# Substitutions in a minibinder against an oxidized purine nucleoside triphosphate hydrolase

Target, the hydrolase from Actinomycetes: MNLPLTCECLLTRTTEAGVTEMLIGLKKTGFGLGKHVMPGGKVEPGESLEDACAREVLEETGLVVDVDDLVPRGAVTFRFPTRPEWDVFVAIFACDRFEGEVAETDELAAQWYPVGAPPFERMWDDAKYWLPIVLAGHQLDAEITLNDDNETVADVRYANEYDGHDDA

Starting minibinder, 67 residues: MKDFVLEVSKNHPYRREWARIKAAYAAGEITEEEYDRQATNLLRRIRRHRRVYEQAGLPFPYRLTER

Folding the sequences together gives this model.
Amino acid sequence: MNLPLTCECLLTRTTEAGVTEMLIGLKKTGFGLGKHVMPGGKVEPGESLEDACAREVLEETGLVVDVDDLVPRGAVTFRFPTRPEWDVFVAIFACDRFEGEVAETDELAAQWYPVGAPPFERMWDDAKYWLPIVLAGHQLDAEITLNDDNETVADVRYANEYDGHDDA
Amino acid sequence: MKDFVLEVSKNHPYRREWARIKAAYAAGEITEEEYDRQATNLLRRIRRHRRVYEQAGLPFPYRLTER
Repeated sequence: MNLPLTCECLLTRTTEAGVTEMLIGLKKTGFGLGKHVMPGGKVEPGESLEDACAREVLEETGLVVDVDDLVPRGAVTFRFPTRPEWDVFVAIFACDRFEGEVAETDELAAQWYPVGAPPFERMWDDAKYWLPIVLAGHQLDAEITLNDDNETVADVRYANEYDGHDDA
Repeated sequence: MKDFVLEVSKNHPYRREWARIKAAYAAGEITEEEYDRQATNLLRRIRRHRRVYEQAGLPFPYRLTER
């Protein structure tokens, strides 16, 4: 039986000063309220992963991305042993091309952060175990298990060395 | 020499990259060995994309035929 499907998008830009930034926002509603997250959300019936990703980026930030510009960066599965109904599959995409300007929405208040200084203290504890992999351009393939507090990471399993090829 | 067919739109980045690799070889800018390396790298990235869809339990939206 498949887990609930979600997607998240690592949107990046490079400023005129040559600083690469990523878009991270304060979650204003729903699961994860009060955490800083990348734009994303649930995959709806009939959507491809890329269609869901582009739709969520638009809904949450106002930015328009072309599905063909989304670069797959793998996936992570989250396990909550004390709340297994929260278990979830997250497909990760990266994108450095978009139209529009970031707008605050009812769901997310996003702003740009330097990729060299991720706001980990404002994010879920798990982010420090997977976000650096995606920022380095590698394919993410991990299963992360939370502690009984449903907040902190108990265990991380990465795909073995045959899936850890240098790539993209 | 590596060869494959990916059924995607004419402007899709995978199609553009494949065209660039072929053109570089045809122009003598890269060796056959380098062509095979770049084509293998591209094919690996497409297969990884397909793996995400397999993990999600969704049909992969592109057709890949290896020759």

The target site combined a hydrophobic patch (Leu5, Leu49, Pro72, Phe89) with acidic residues (Glu50, Asp68, Asp141, Asp167). The binder met it mainly through helix 2, assisted by Leu58 in the following loop and Pro13 in helix 1. All structures and binding outcomes here were computed, not measured. Each variant was compared with the baseline, the best design up to that point.

## 1. Pro13Thr + Ala56Val

With Pro13Thr + Ala56Val, predicted engagement with the target was roughly preserved. Thr13 formed a backbone hydrogen bond with target Asp68 and touched Val71, while Val56, in helix 2, kept alanine's contacts with target Leu5 and Phe89. The pose shifted, and gains such as a salt bridge from binder Arg16 to target Asp69 may have offset losses such as binder Gln55's hydrogen bond to target Asp141. The starting design remained the baseline.

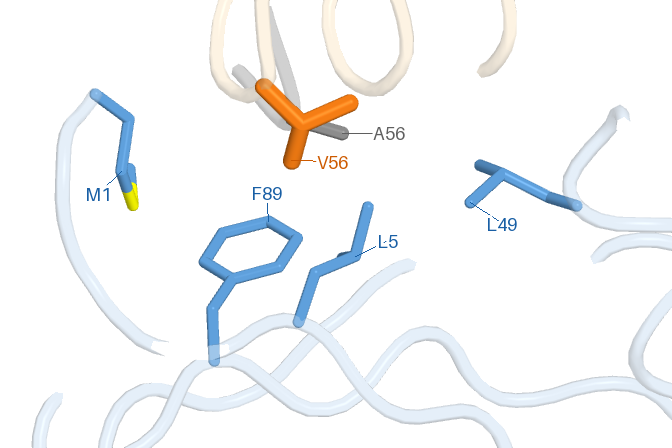
Ala56Val near target Leu5, Leu49 and Phe89, with the old side chain gray, the new one orange and target residues blue. Each close-up shows one of several predicted models, with close polar atoms joined by dashes; only those that persist from model to model count as bonds in the text.

## 2. Ala56Leu + Gly57Asn

In silico, Ala56Leu + Gly57Asn sharply lowered affinity, and no reliable pose emerged. Leucine may have crowded target Leu5 and Phe89, where alanine had fitted. Binder Gly57 had made no steady contact, but its loop may have needed glycine's backbone freedom.

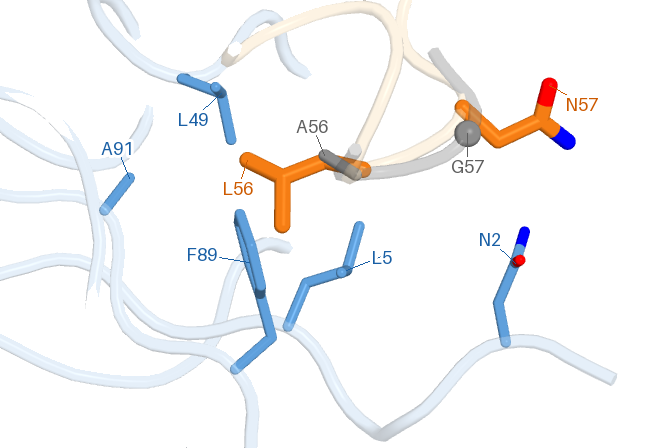
Ala56Leu + Gly57Asn overlaid on the baseline pose, near target Leu5, Leu49 and Phe89.

## 3. His12Asp + Arg48Tyr

With His12Asp + Arg48Tyr present, the binder's modelled hold loosened. In helix 2, Tyr48 lay against target Gln139 and Asp163 but lost arginine's salt bridge to Asp167. Binder loop residue 12 lost its faint contact with target Asp68, possibly through repulsion between carboxylates.

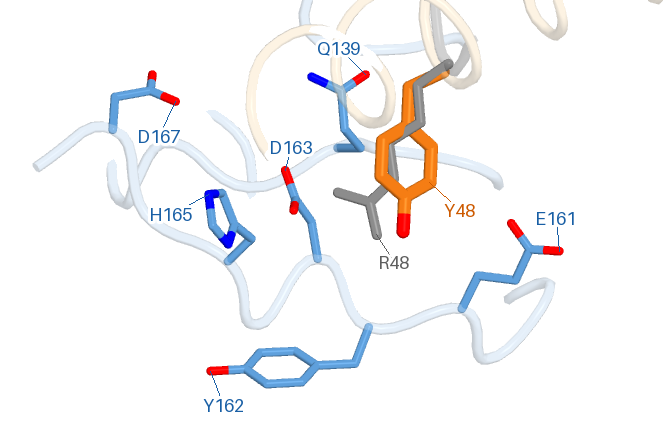
Arg48Tyr near target Gln139, Asp163 and Asp167.

## 4. Arg48Gln + Leu58Phe

Placed in the baseline, Arg48Gln + Leu58Phe shifted predicted binding very unfavorably, leaving the binder's placement uncertain. Neutral glutamine could not reproduce the salt bridge to target Asp167, and phenylalanine may have been too bulky for leucine's place against target Leu5 and Leu49.

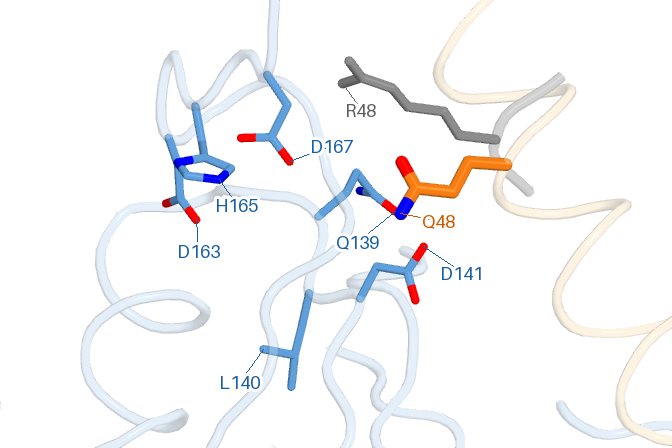
Arg48Gln near target Gln139, Asp141 and Asp167.

## 5. Val52Arg + Tyr53His

Grafting Val52Arg + Tyr53His onto the baseline greatly loosened its computed grip and gave no dependable pose. In helix 2, Val52 had rested on target Gly74, probably a tight space for arginine. Binder Tyr53 had packed against target Leu49 and Glu50, hydrogen bonding to Glu50 and the Leu49 backbone, partners that the shorter histidine might not reach.

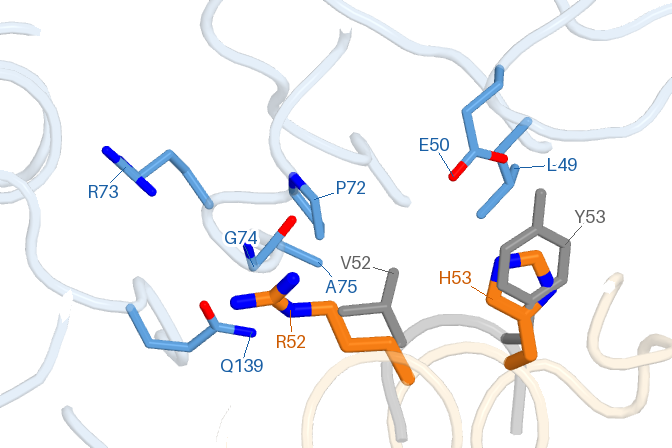
Val52Arg + Tyr53His overlaid on the baseline pose, near target Leu49, Glu50 and Gly74.

## 6. Pro13Asn + Gly57Leu

Versus the baseline, Pro13Asn + Gly57Leu was predicted to be a far weaker binder. No trustworthy pose showed what became of proline's contact with target Asp68. Since threonine had been tolerated at binder position 13, losing the loop glycine seemed the likelier cause.

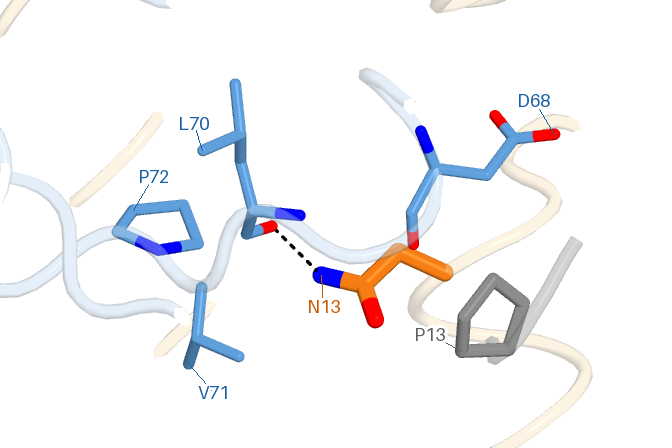
Pro13Asn near target Asp68, Val71 and Pro72.

## 7. Arg45Asn + Ala56Leu

When the binder took on Arg45Asn + Ala56Leu, predicted engagement was severely impaired and the pose was unresolved. Arg45, in helix 2, had lacked a steady partner. Crowding of target Leu5 and Phe89 by leucine was again plausible, although removing positive charge near an acidic site could also have mattered.

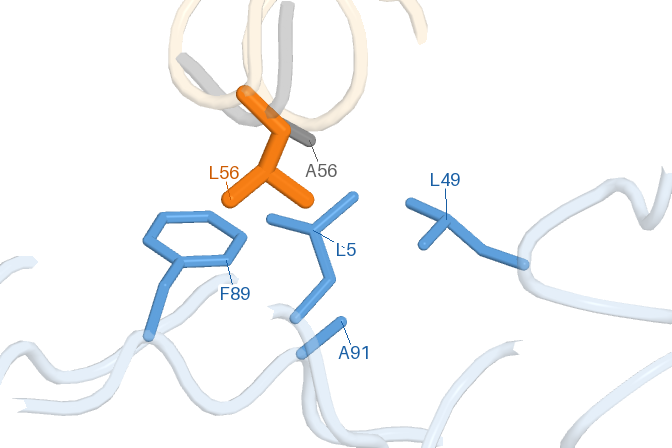
Ala56Leu overlaid on the baseline pose, near target Leu5, Phe89 and Ala91.

## 8. Ser9Asn + Arg44Lys

Computed affinity was essentially unaltered by Ser9Asn + Arg44Lys. Binder loop residue 9 gave up a marginal contact with target Asp68. In helix 2, Lys44 exchanged arginine's hydrogen bond to the target Asp166 backbone for a salt bridge with Asp167, apparently an even trade. Neither substitution was kept.

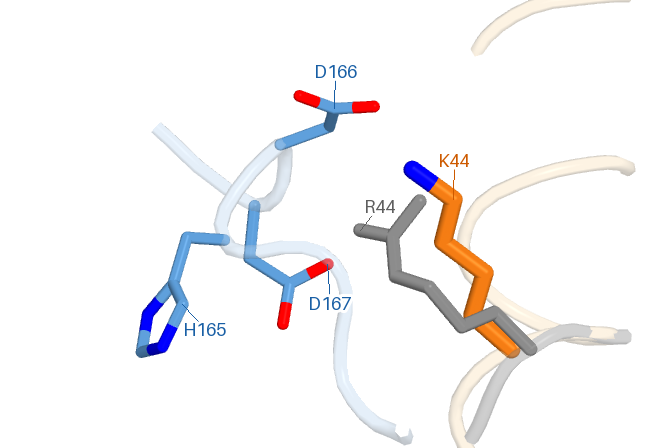
Arg44Lys near target His165, Asp166 and Asp167.

## 9. Ala56Val + Gly57Ala

With Ala56Val + Gly57Ala present, the modelled hold loosened drastically, and the binder could not be placed reliably. Valine had fitted against target Leu5 and Phe89 in variant 1, suggesting that even a methyl group at binder position 57 disturbed the loop. However, Thr13 could have masked a cost of valine in that variant.

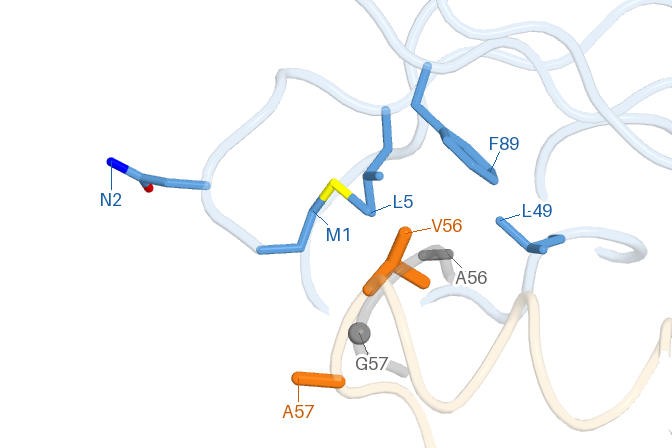
Ala56Val + Gly57Ala near target Leu5, Leu49 and Phe89.

## 10. Tyr14Ala + Tyr62Leu

Tyr14Ala + Tyr62Leu shifted predicted binding unfavorably. Tyr14 in helix 1 had grazed target Pro72, Tyr62 in a binder loop had grazed target Asp68, and neither replacement kept a steady contact. Binder Val52 reached target Phe89, but binder Gln55 lost its hydrogen bond to target Asp141. The rings may have helped position the binder despite their light contacts.

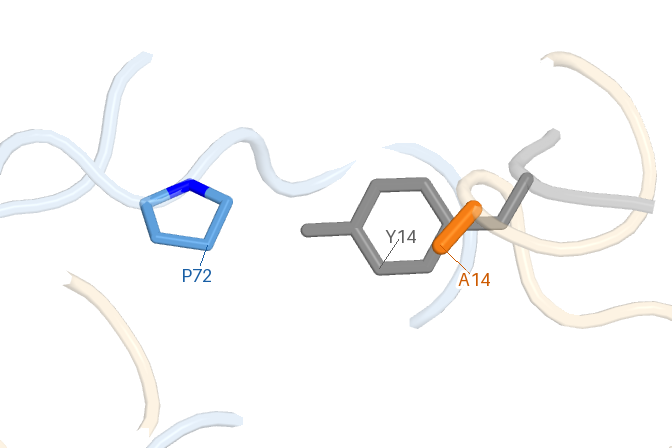
Tyr14Ala near target Pro72.

## 11. Arg48Lys + Gln55Phe

Adding Arg48Lys + Gln55Phe to the baseline loosened its computed grip. Lys48 stayed against target Gln139 but, despite its charge, lost the bridge to Asp167. Phe55, in helix 2, touched target Met1 and Phe89 but could not hydrogen bond to Asp141. Gains elsewhere, including a hydrogen bond from binder Ser9 to target Asp68, apparently did not compensate.

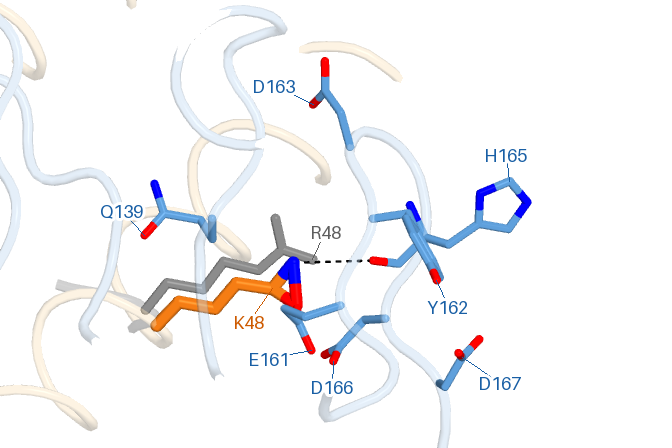
Arg48Lys near target Gln139, Asp163 and Asp167.

## 12. Arg48Phe + Tyr53Trp

Against the baseline, Arg48Phe + Tyr53Trp was predicted to be the weaker binder, and it docked differently. Phe48 settled among target residues including Leu49, Pro72, Phe89 and Phe93, while Trp53 left tyrosine's hydrogen bonds behind for target Gln139. The hydrophobic patch may have drawn in the phenyl ring at the expense of a better overall arrangement.

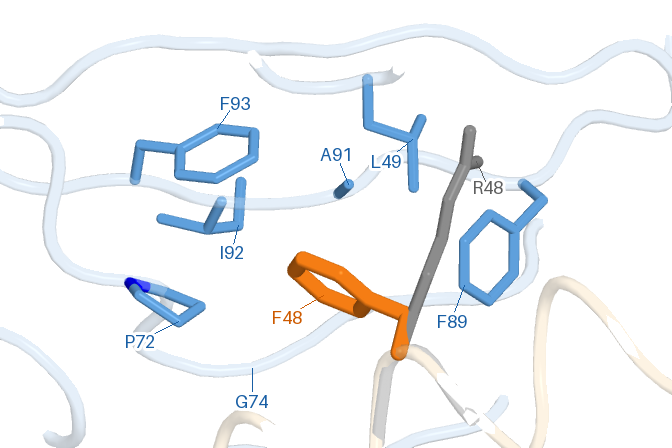
Arg48Phe near target Leu49, Pro72, Phe89 and Phe93, with the old binder overlaid on the new pose.

## 13. His49Met + Ala56Gln

With His49Met + Ala56Gln, modelled engagement was heavily impaired and no convincing pose remained. His49, in helix 2, had rested on target Pro72 and given Glu50 a hydrogen bond that methionine could not supply. Gln56 probably also put a long polar side chain against hydrophobic target Leu5 and Phe89.

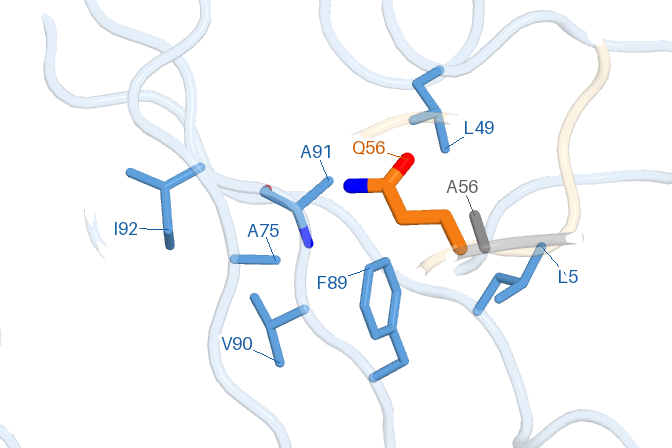
Ala56Gln overlaid on the baseline pose, near target Leu5, Leu49 and Phe89.

## 14. Arg48His + Arg50Gln

In silico, Arg48His + Arg50Gln raised affinity, and the variant became the baseline. His48 lost the salt bridge to target Asp167 but hydrogen bonded to Gln139 while packing against it. Position 50, also in helix 2, had no steady contact before or after. Binder Ser9, Pro13 and Tyr14 gained contacts with target Asp68, Val71 and Pro72, respectively, while binder Gln55 lost its bond to target Asp141. The benefit may have come from better overall seating, and neither substitution could be credited alone.

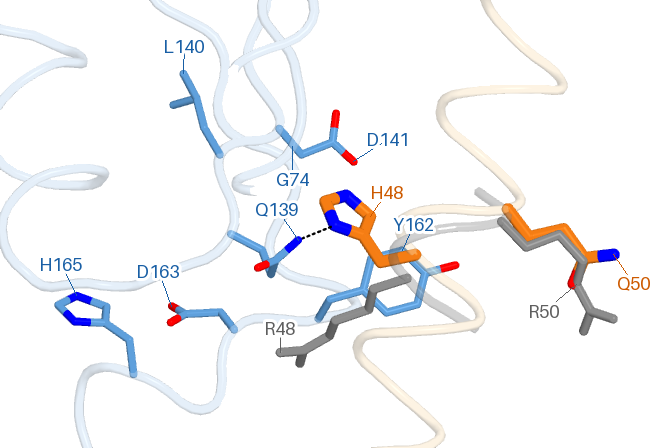
Arg48His + Arg50Gln with target Gln139, Leu140 and Asp141.

## 15. His12Asp + Pro13Val

With His12Asp + Pro13Val present, the predicted hold stayed about the same. Val13 gained a backbone hydrogen bond with target Asp68 and extended its packing from Val71 to Asp69 and Leu70. Binder Asp12, like histidine, only brushed target Asp68, which lost its bond to binder Ser9 but gained one, through its backbone, to binder Arg16. Gains and losses may have cancelled, and the baseline stood.

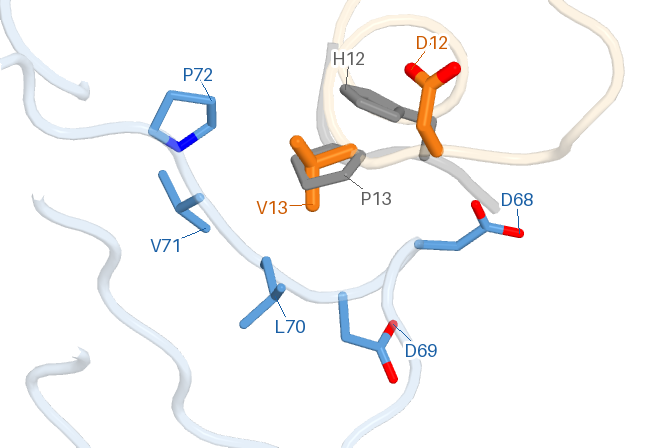
His12Asp + Pro13Val near target Asp68, Asp69, Leu70 and Val71.

## 16. His48Arg + Gln55Glu

Placed in the baseline, His48Arg + Gln55Glu shifted computed binding sharply for the worse. Arg48 touched target Gln139 without histidine's hydrogen bond or its own former salt bridge. Glu55 stayed on target Phe89 but brought a probably repulsive charge close to Asp141. Helix 1 also lost its packing against target Val71 and Pro72 and its bridge to Asp69.

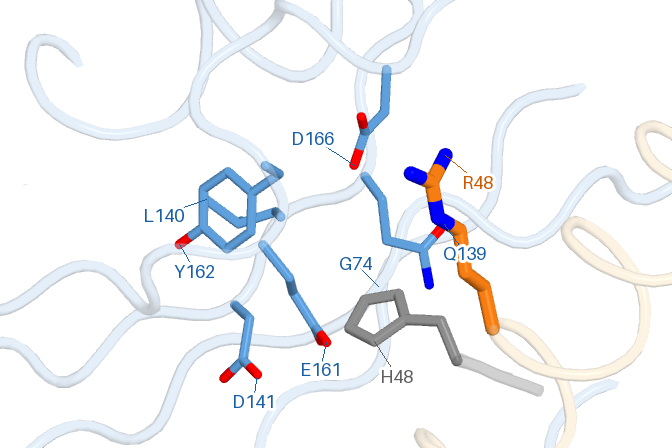
His48Arg near target Gln139, Leu140 and Asp141.

## 17. Pro13Val + Tyr14Phe

Grafting Pro13Val + Tyr14Phe onto the baseline improved its predicted grip, and both substitutions were carried forward. Val13 kept the contact with target Val71 and added a backbone hydrogen bond with Asp68, plausibly through the amide hydrogen that proline lacks. Phe14 rested on target Pro72 as tyrosine had. The contrast with variant 15 could reflect a benefit of Phe14, a cost of Asp12, or both.

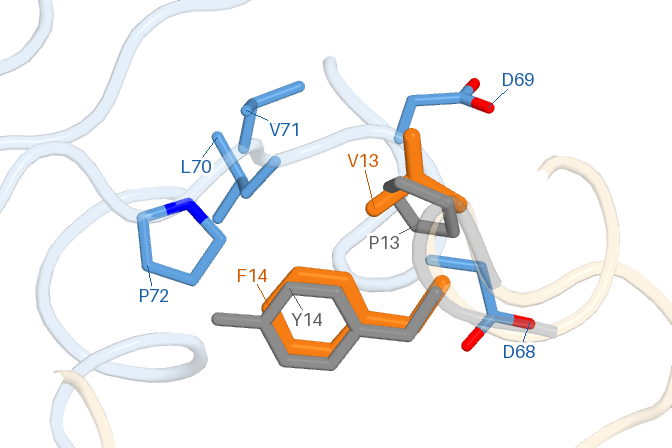
Pro13Val + Tyr14Phe near target Asp68, Val71 and Pro72.

## 18. Phe14Leu + Tyr53Val

Versus the new baseline, Phe14Leu + Tyr53Val was modelled as a much weaker binder, without a credible pose. Leu14 removed the ring that had met target Pro72. Val53, short and lacking a hydroxyl, could not reproduce tyrosine's hydrogen bonds to target Leu49 and Glu50, probably the larger loss.

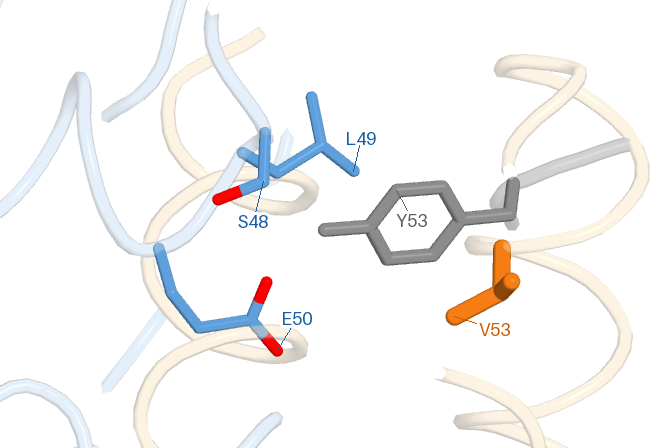
Tyr53Val overlaid on the baseline pose, near target Ser48, Leu49 and Glu50.

## 19. His12Asp + Arg44Ala

When the binder took on His12Asp + Arg44Ala, predicted engagement was impaired. His12 had by now packed against target Asp68, whereas Asp12 hardly reached it, consistent with repulsion. Binder Ser9 and Tyr62 lost hydrogen bonds to target Asp68 and Glu50, respectively, although helix 1 gained contacts. Binder Arg44 had no steady partner and Ala44 only skimmed target Gly164, so contacts explained little there.

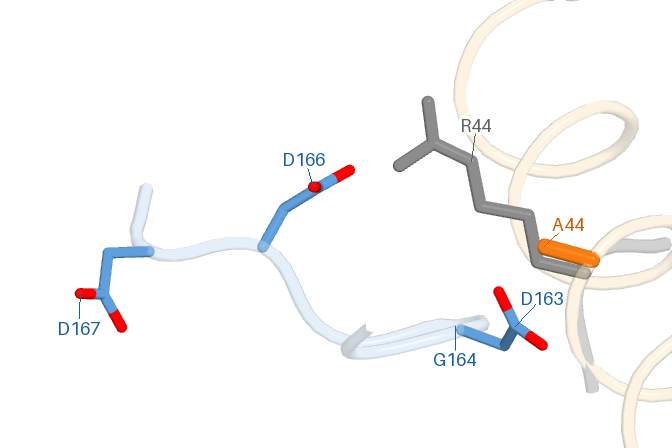
Arg44Ala near target Gly164, Asp166 and Asp167.

## Final design and target preferences

The best design was variant 17: MKDFVLEVSKNHVFRREWARIKAAYAAGEITEEEYDRQATNLLRRIRHHQRVYEQAGLPFPYRLTER

It carried Pro13Val + Tyr14Phe + Arg48His + Arg50Gln and was predicted to bind far better than the start, with a confidently modelled interface.

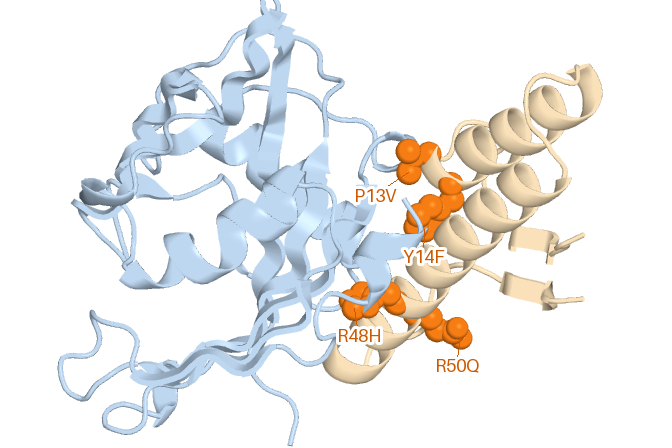
The final complex, with the target pale blue, the binder pale orange and side chains that differ from the start as orange spheres.

Because substitutions came in pairs, preferences at single positions remained inferences. Along binder helix 2, the predictions favored His48 against target Gln139, His49 and Tyr53 hydrogen bonding to target Glu50, and neutral Gln55 on target Phe89. They favored compact Val52 and Ala56 on the hydrophobic patch, followed by flexible Gly57 and by Leu58 against target Leu5 and Leu49. Around helix 1, they favored Val13, with its backbone bonded to target Asp68, an aromatic residue 14 on target Pro72, and positive Arg16 beside target Asp69.

The predictions disfavored variants that replaced binder Gly57 or Tyr53, put long side chains at 52 or 56, or placed phenylalanine or tyrosine at 48. They also argued against acidic residues at binder positions 12 and 55, which faced target Asp68 and Asp141.